User: How can a nanobody grip a surface that mixes greasy proline and leucine side chains with charged glutamates? The site is on bovine von Willebrand factor A domain-containing protein 7 (VWA7).

Target sequence: ASSLSFVLDTTGSMGEEINAAKIQARHIVEQRRGTPMEPTQYVLVPFHDPGFGPVFTTSDPDSFWQQLNEMHALGGGDEPEMCLSALELALLHTPPLSDIFVFTDASPKDAFLTNRVESLTQERRCRVTFLVTEDPSRAQGRARREVLSPLRFEPYEAVALASGGEVIFTEDQYIQDVAAIVGDSIADLVTLPL

Starting nanobody: QLQLVESGGGLVQPGGSLRLSCAASGFTFSKYAMSWVRQPHGKGLEYIAIIRYSGSTTYYADSVKGRFTISRDNAKNTLYLQMNSLKPEDTAMYYCVTARSEGQIWEDYKGQGTQVTVSS

Predicted structure:
């Protein structure tokens, strides 16, 4: 049995990313319907400034879809956000051998959790994929005079690598297409005829 | 333990080229993204290029895009910066940088730097 688990940055800049999560969820559910890989549990953990959570869990895909449809960008938090805290919470509520998708446009303010989250992905045997709508080379923060390290996303890379997932950097206009492709490719490593 | 040693800087005329190298040791180089950062005298740091752990994905600041190429050789634990069409405003101390967790603290680690001076 597996879960479809989403960790969603719901700050005011995340409208396209929330829509992408809805589309990806639809793709995965429809692709896996009636197969052994159909998710039996759904987990949603929002995060925003200043907080994260609560965890939403259900076994009913319609309830999950309803919860996602009620998500909307909640308005302002500054970069960075509490992404790893939300991910830790999601990992604690996600059954083993599940995929977890993280949607954000911000680096983590809680990077001190990186080692704990890496260990937890391995204990739970969960694969974590980050969909990041940001250019890591952008040097100027949204607040004037802030200079951003291009390495600020390395905590996400470490977690993804430890879990067997990846970090995908993209842009707002492409995030929905990227999410759909990622959802399709996760369903089957044998996409080519043998 | 962790060491980043830059080399290859020097004095060059406008329009010239230089190739910087960064020898890395004390960590598993092939697991980490690497970056080049420059600091003109008396000014702040400018992040100019980043390369992901496998070498397959690179990003550049607009100020150097099209002129500079970042690359890495994971077998030799070495990072490179090819700098072409150099301009006087490229004059700076150049550092290679990686980010690592030490316990619960993520920090950017920077080498000693190598000076690039573009002048007639």
């Amino acid at each position: 049995a597996s879960s479809l688990s989403f960790v969603l940055d719901t700050t005011g800049s995340m409208g396209e990313e929330i829509n992408a999560a809805k589309i990806q969820a639809r793709h995965i559910v429809e692709q896996r319907r009636g197969t052994p890989m159909e998710p039996t549990q759904y987990v949603l953990v929002p995060f925003h400034d200043p907080g994260f959570g609560p965890v939403f869990t259900t076994s009913d895909p319609d309830s999950f879809w309803q919860q996602l449809n009620e998500m909307h960008a909640l308005g302002g938090g500054d970069e960075p956000e509490m992404c790893l805290s939300a991910l830790e919470l999601a990992l604690l509520h996600t059954p083993p051998l599940s995929d977890i998708f993280v949607f954000t446009d911000a680096s983590p303010k809680d990077a001190f959790l990186t080692n704990r989250v890496e260990s937890l992905t391995q204990e739970r045997r969960c694969r974590v994929t980050f969909l990041v709508t940001e250019d890591p080379s952008r040097a100027q923060g949204r607040a004037r005079r802030e200079v951003l390290s291009p390495l600020r996303f390395e905590p996400y890379e470490a977690v993804a690598l430890a879990s067997g997932g990846e970090v995908i950097f993209t842009e707002d206009q492409y995030i929905q297409d990227v999410a759909a492709i990622v959802g399709d490719s996760i369903a089957d490593l044998v996409t080519l005829p043998l | 333990q962790l060491q980043l040693v830059e080399s290859g800087g020097g004095l060059v005329q406008p329009g010239g080229s230089l190739r910087l190298s960064c020898a890395a040791s004390g960590f598993t180089f092939s697991k980490y993204a690497m970056s080049w950062v420059r600091q003109p005298h008396g000014k702040g740091l400018e992040y100019i290029a980043i390369i992901r752990y496998s070498g397959s994905t690179t990003y550049y600041a607009d100020s150097v895009k099209g002129r500079f190429t970042i690359s890495r050789d994971n077998a030799k634990n070495t990072l490179y910066l090819q700098m072409n069409s150099l301009k006087p405003e490229d004059t700076a101390m150049y550092y290679c940088v990686t980010a690592r967790s030490e316990g619960q603290i993520w920090e950017d680690y920077k080498g000693q730097g190598t000076q690039v001076t573009v002048s007639s």

Advisor: It has to cover nonpolar patches while leaving polar groups a partner or access to water. All structures and binding effects here are computed predictions, not experimental measurements. Numbering runs sequentially along each chain, without an antibody scheme. Each design is compared with the best so far, called the reference.

User: Do Ser35Val and Ala99Ser together undermine the starting nanobody?

Advisor: No, predicted binding keeps pace. Neither version settles into a reliable pose, so contacts cannot explain the tie. The start remains the reference.

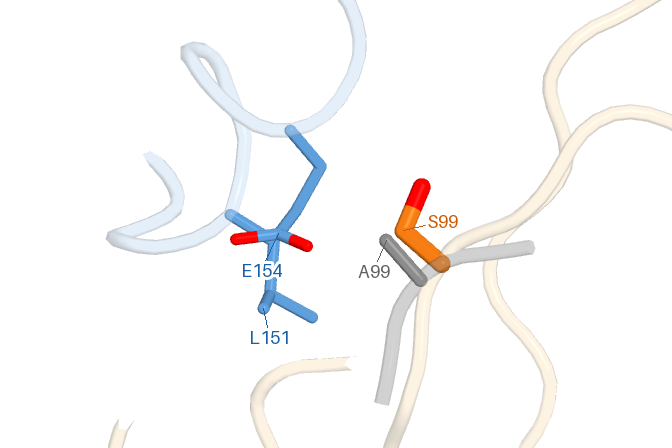
Ala99Ser is shown near target Leu151 and Glu154, with the old side chain gray, the new one orange and target residues blue. Dashes in these pictures mark polar contacts in a single prediction; some don't hold up in repeat predictions, and the text doesn't count them.

User: Consider Gln104Tyr. Does it raise, lower or preserve binding?

Advisor: It lowers predicted binding and is dropped. A flexible amide becomes a bulky aromatic ring, but with neither version reliably placed, the cause is unclear.

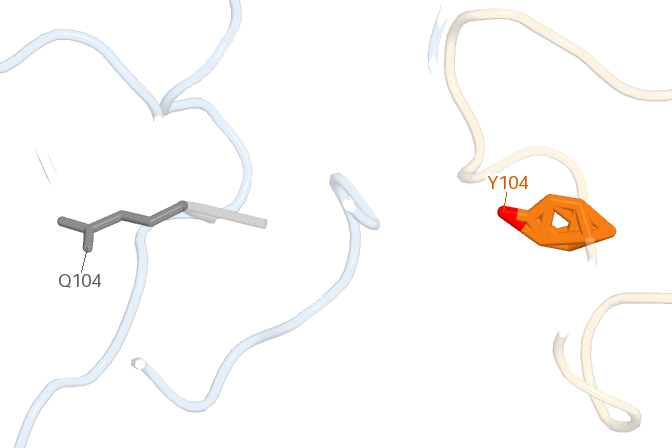
Gln104Tyr is shown with the old binder laid onto the new pose and no target residue close enough to draw.

User: Do Ala33Gly and Ala99Pro impair binding?

Advisor: No, they improve predicted binding, and this becomes the reference. A well-defined pose now appears: the binder's Gly33 backbone hydrogen-bonds to target Glu154, and its Pro99 rests against the same glutamate. Removing a methyl may let the backbone approach, while proline may stiffen the binding loop, but this design cannot separate their effects.

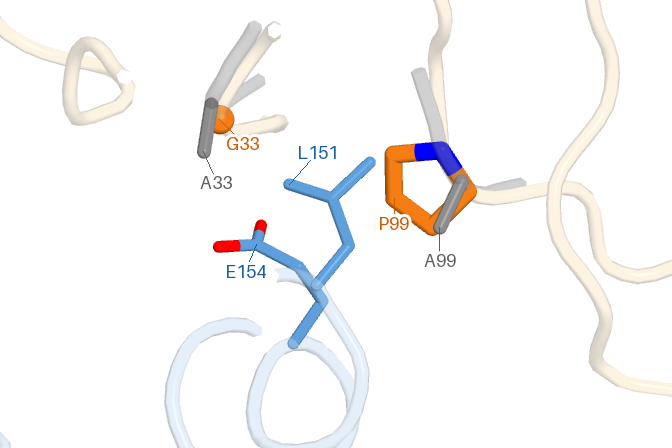
Ala99Pro and Ala33Gly are shown with target Leu151 and Glu154.

User: Should Gly33Ala with Thr98Val go into affinity maturation?

Advisor: No, the pair is predicted to undermine binding severely. In the reference, Gly33 bonds to target Glu154, while Thr98 only grazes target Leu151. The mutant has no dependable pose. The restored methyl may crowd the backbone bond, though Val98 could also contribute.

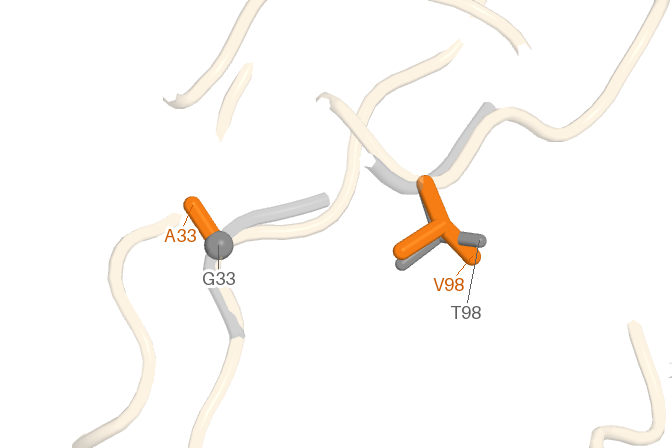
Gly33Ala and Thr98Val are shown with the old binder overlaid on the new pose and no target residue within drawing range.

User: Tell me plainly whether Gly33Ala with Tyr53Phe helps or harms.

Advisor: It harms predicted binding greatly. The reference has the Gly33 hydrogen bond and sets Tyr53 against target Leu161, whereas the mutant cannot be placed reliably. Both designs restoring Ala33 fare badly, which suggests glycine matters, although the lost tyrosine hydroxyl may share the blame here.

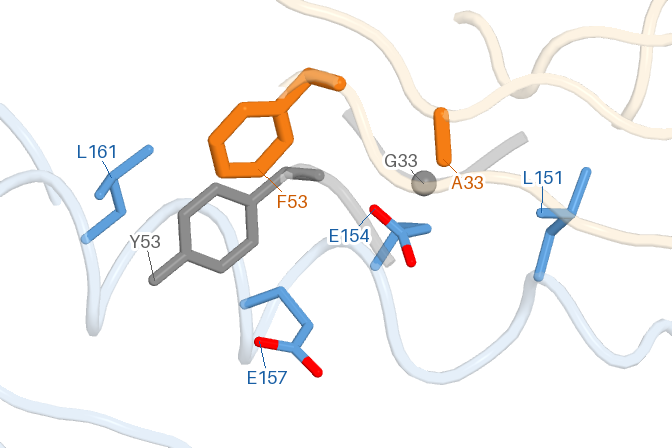
Gly33Ala and Tyr53Phe are shown with target Leu151, Glu154, Glu157 and Leu161.

User: Does Ile50Met undermine what the reference does well?

Advisor: No, it builds on it with a large predicted gain, and becomes the reference. Ile50 touches target Ser137 and Pro150, whereas Met50 lies against Pro136 and Pro150. Its flexible, unbranched chain plausibly fits the proline rings better. The gain comes despite a lost salt bridge between binder Lys31 and target Glu118.

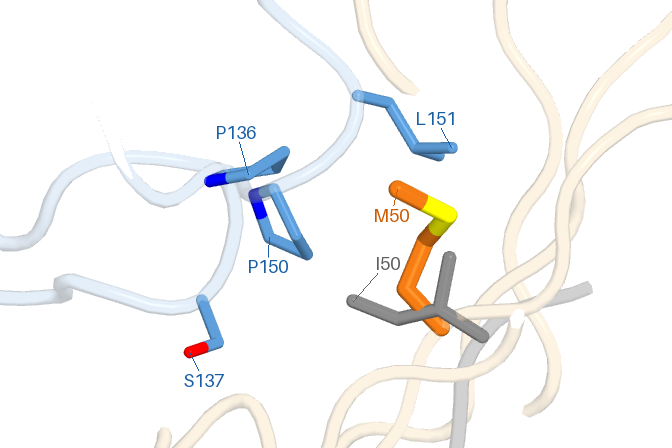
Ile50Met is shown with target Pro136, Ser137, Pro150 and Leu151.

User: Consider Pro99Ala with Gln104Met. Does binding rise, fall or hold?

Advisor: It falls in the prediction. Ala99 keeps proline's contacts with target Leu151 and Glu154, but Met104 only brushes target Phe112, where glutamine sits snugly. Looser packing or a floppier loop may outweigh new contacts elsewhere, including a salt bridge from binder Arg52 to target Glu166.

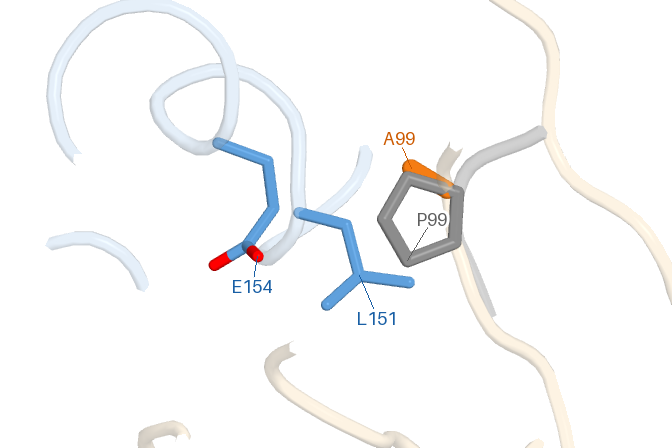
Pro99Ala is shown with target Leu151 and Glu154.

User: Do Tyr32Arg and Trp106Val impair binding?

Advisor: Yes, modelled binding is impaired. Binder position 32 hardly reaches target Glu154 either way. Trp106 spans target Ala111, Thr114, Glu154 and Pro155, while valine reaches only Ala111. Binder Val97 also loses target Leu151. Despite some new contacts elsewhere, losing the broad ring is the likelier cause.

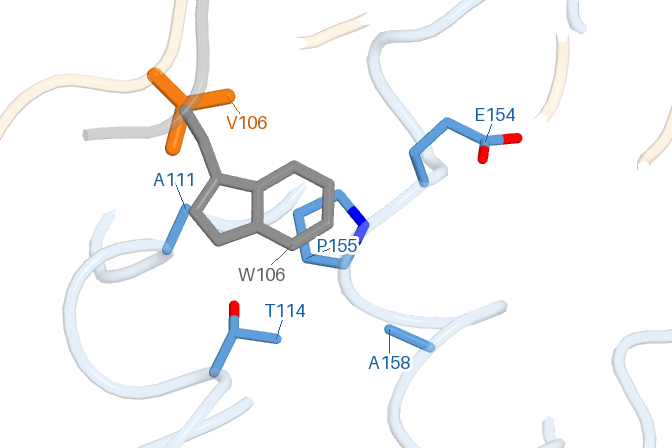
Trp106Val is shown with target Ala111, Thr114, Glu154, Pro155 and Ala158.

User: Should Gln104Ser with Asp108Ile be carried forward?

Advisor: No, predicted binding drops sharply. In the reference, Gln104 meets target Phe112 and Asp108 hydrogen-bonds to target Ser149. The mutant has no trustworthy pose. Serine has less reach and isoleucine's side chain cannot hydrogen-bond, so either mutation could be responsible.

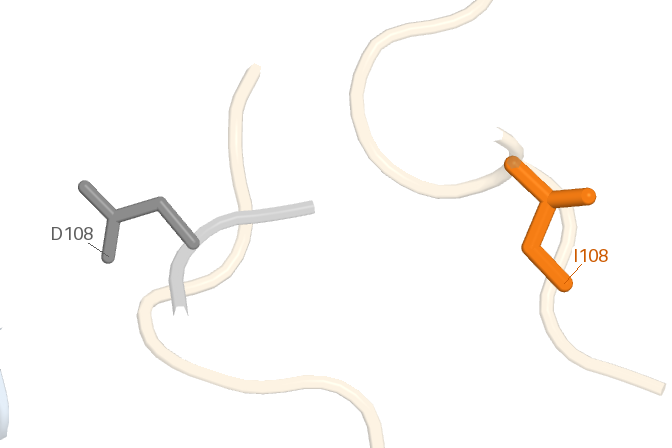
Asp108Ile is shown with the old binder superimposed on the new pose and no target residue near enough to draw.

User: Plainly, does Ser35Ala with Gln104Asn help or harm?

Advisor: It helps predicted binding, and both mutations join the reference. Ala35 touches target Leu151 as serine does, perhaps suiting that greasy neighbor better without a hydroxyl. Asn104 keeps the contact with target Phe112 and adds Asn115, so the shorter amide may fit more closely. Neither mutation earns the credit alone.

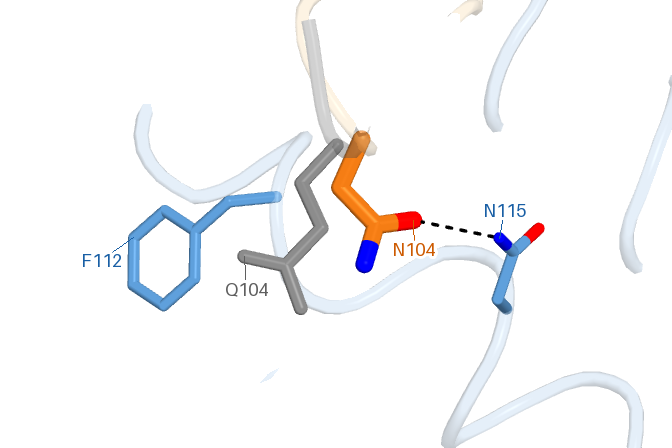
Gln104Asn is shown with target Phe112 and Asn115.

User: Do Met50Trp and Tyr53Asn undermine this reference?

Advisor: Yes, they are expected to weaken binding. Met50 now contacts just Pro150 on the target, while tryptophan reaches Pro136, Pro150 and Leu151. Tyr53 skims target Glu157 and Leu161, and asparagine skims only Leu161. Meanwhile, binder Trp106 loses target Ala158 and trades its hydrogen bond to Thr114 for one to the Ala111 backbone. Extra bulk may shift the interface unfavorably, though Asn53 could also matter.

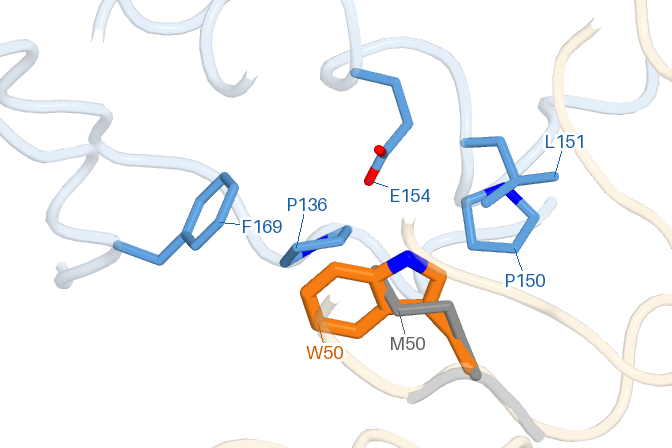
Met50Trp is shown with target Pro136, Pro150, Leu151, Glu154 and Phe169.

User: Consider Arg52Asn with Asp108His. Is binding raised, lowered or preserved?

Advisor: Predicted binding is greatly lowered, and no convincing pose remains. In the reference, Arg52 forms a salt bridge with target Glu157, hydrogen-bonds to the Val167 backbone and leans on Phe169. Asparagine lacks that charge and length. Histidine may also disrupt the bond from binder Asp108 to target Ser149.

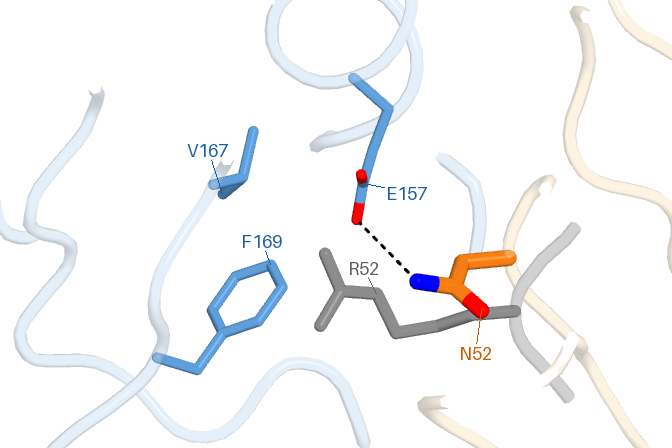
Arg52Asn is shown with target Glu157, Val167 and Phe169.

User: Do Ala35Ser and Met50Gln impair binding?

Advisor: Yes, computed binding is badly impaired. Ala35 and Met50 cover target Leu151 and Pro150 respectively, and their polar replacements leave the pose uncertain. An earlier reference tolerates Ser35, so suspicion falls mainly on putting glutamine's amide against a nonpolar patch.

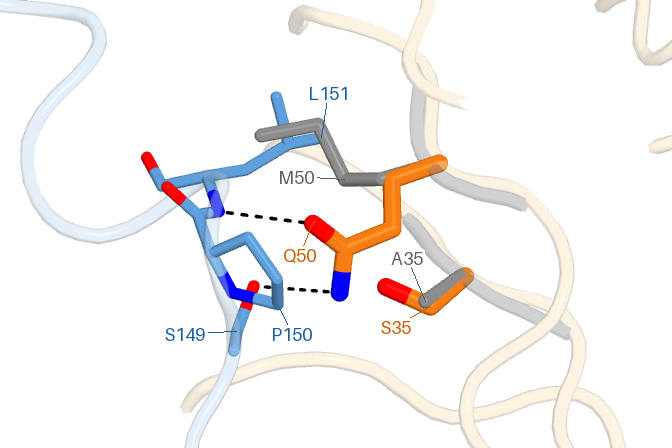
Met50Gln and Ala35Ser are shown with target Ser149, Pro150 and Leu151, with the old binder laid onto the new pose.

User: Should Tyr53Leu go into affinity maturation?

Advisor: No, it is predicted to weaken binding. Leucine presses against target Glu157 and Leu161, which tyrosine only skims. Binder Lys31 regains its salt bridge to target Glu118, and binder Trp106 gains a bond to the target's Ala111 backbone but loses Ala158. These mostly added contacts do not explain the decline.

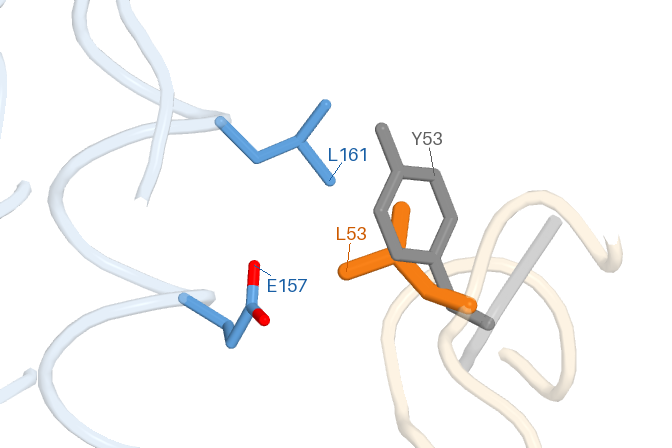
Tyr53Leu is shown with target Glu157 and Leu161.

User: Which design ranks highest overall?

Advisor: The one carrying Ala33Gly, Ser35Ala, Ile50Met, Ala99Pro and Gln104Asn. Its predicted binding is far better than the start's, and its interface is modelled with confidence.

Its sequence: QLQLVESGGGLVQPGGSLRLSCAASGFTFSKYGMAWVRQPHGKGLEYIAMIRYSGSTTYYADSVKGRFTISRDNAKNTLYLQMNSLKPEDTAMYYCVTPRSEGNIWEDYKGQGTQVTVSS

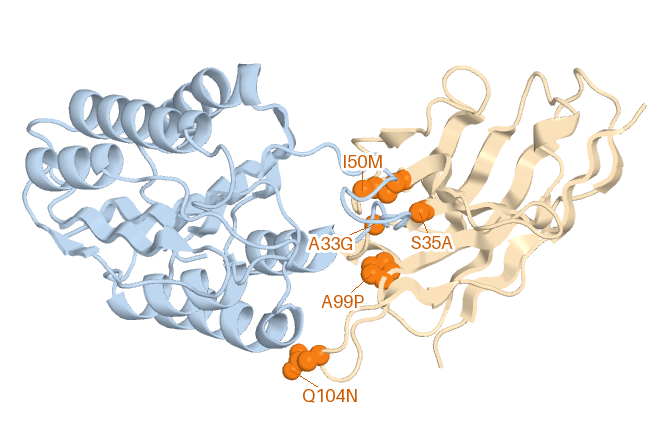
The final complex shows the target in pale blue and the binder in pale orange, with side chains that differ from the start as orange spheres.

User: So what does this target want from a binder?

Advisor: The predictions favor nonpolar cover for the target loop from Val147 to Leu151, supplied by binder Ala35, Tyr47, Met50, Val97 and Pro99, with Tyr59 against target Pro136 and Ser137. Flexible methionine at position 50 has the clearest individual support. They also favor a broad aromatic ring at binder position 106 and a short amide at 104, beside target Phe112 and Asn115.

The favored polar pairings are the binder's Gly33 backbone with target Glu154, its long, positive Arg52 with Glu157, and its Asp108 carboxylate with Ser149.

The predictions argue against leucine at binder position 53. With less certainty, because the mutations come in pairs, they also disfavor alanine at 33, glutamine or tryptophan at 50, smaller side chains at 52 or 106, and replacing Asp108. Added contacts alone do not guarantee better predicted binding.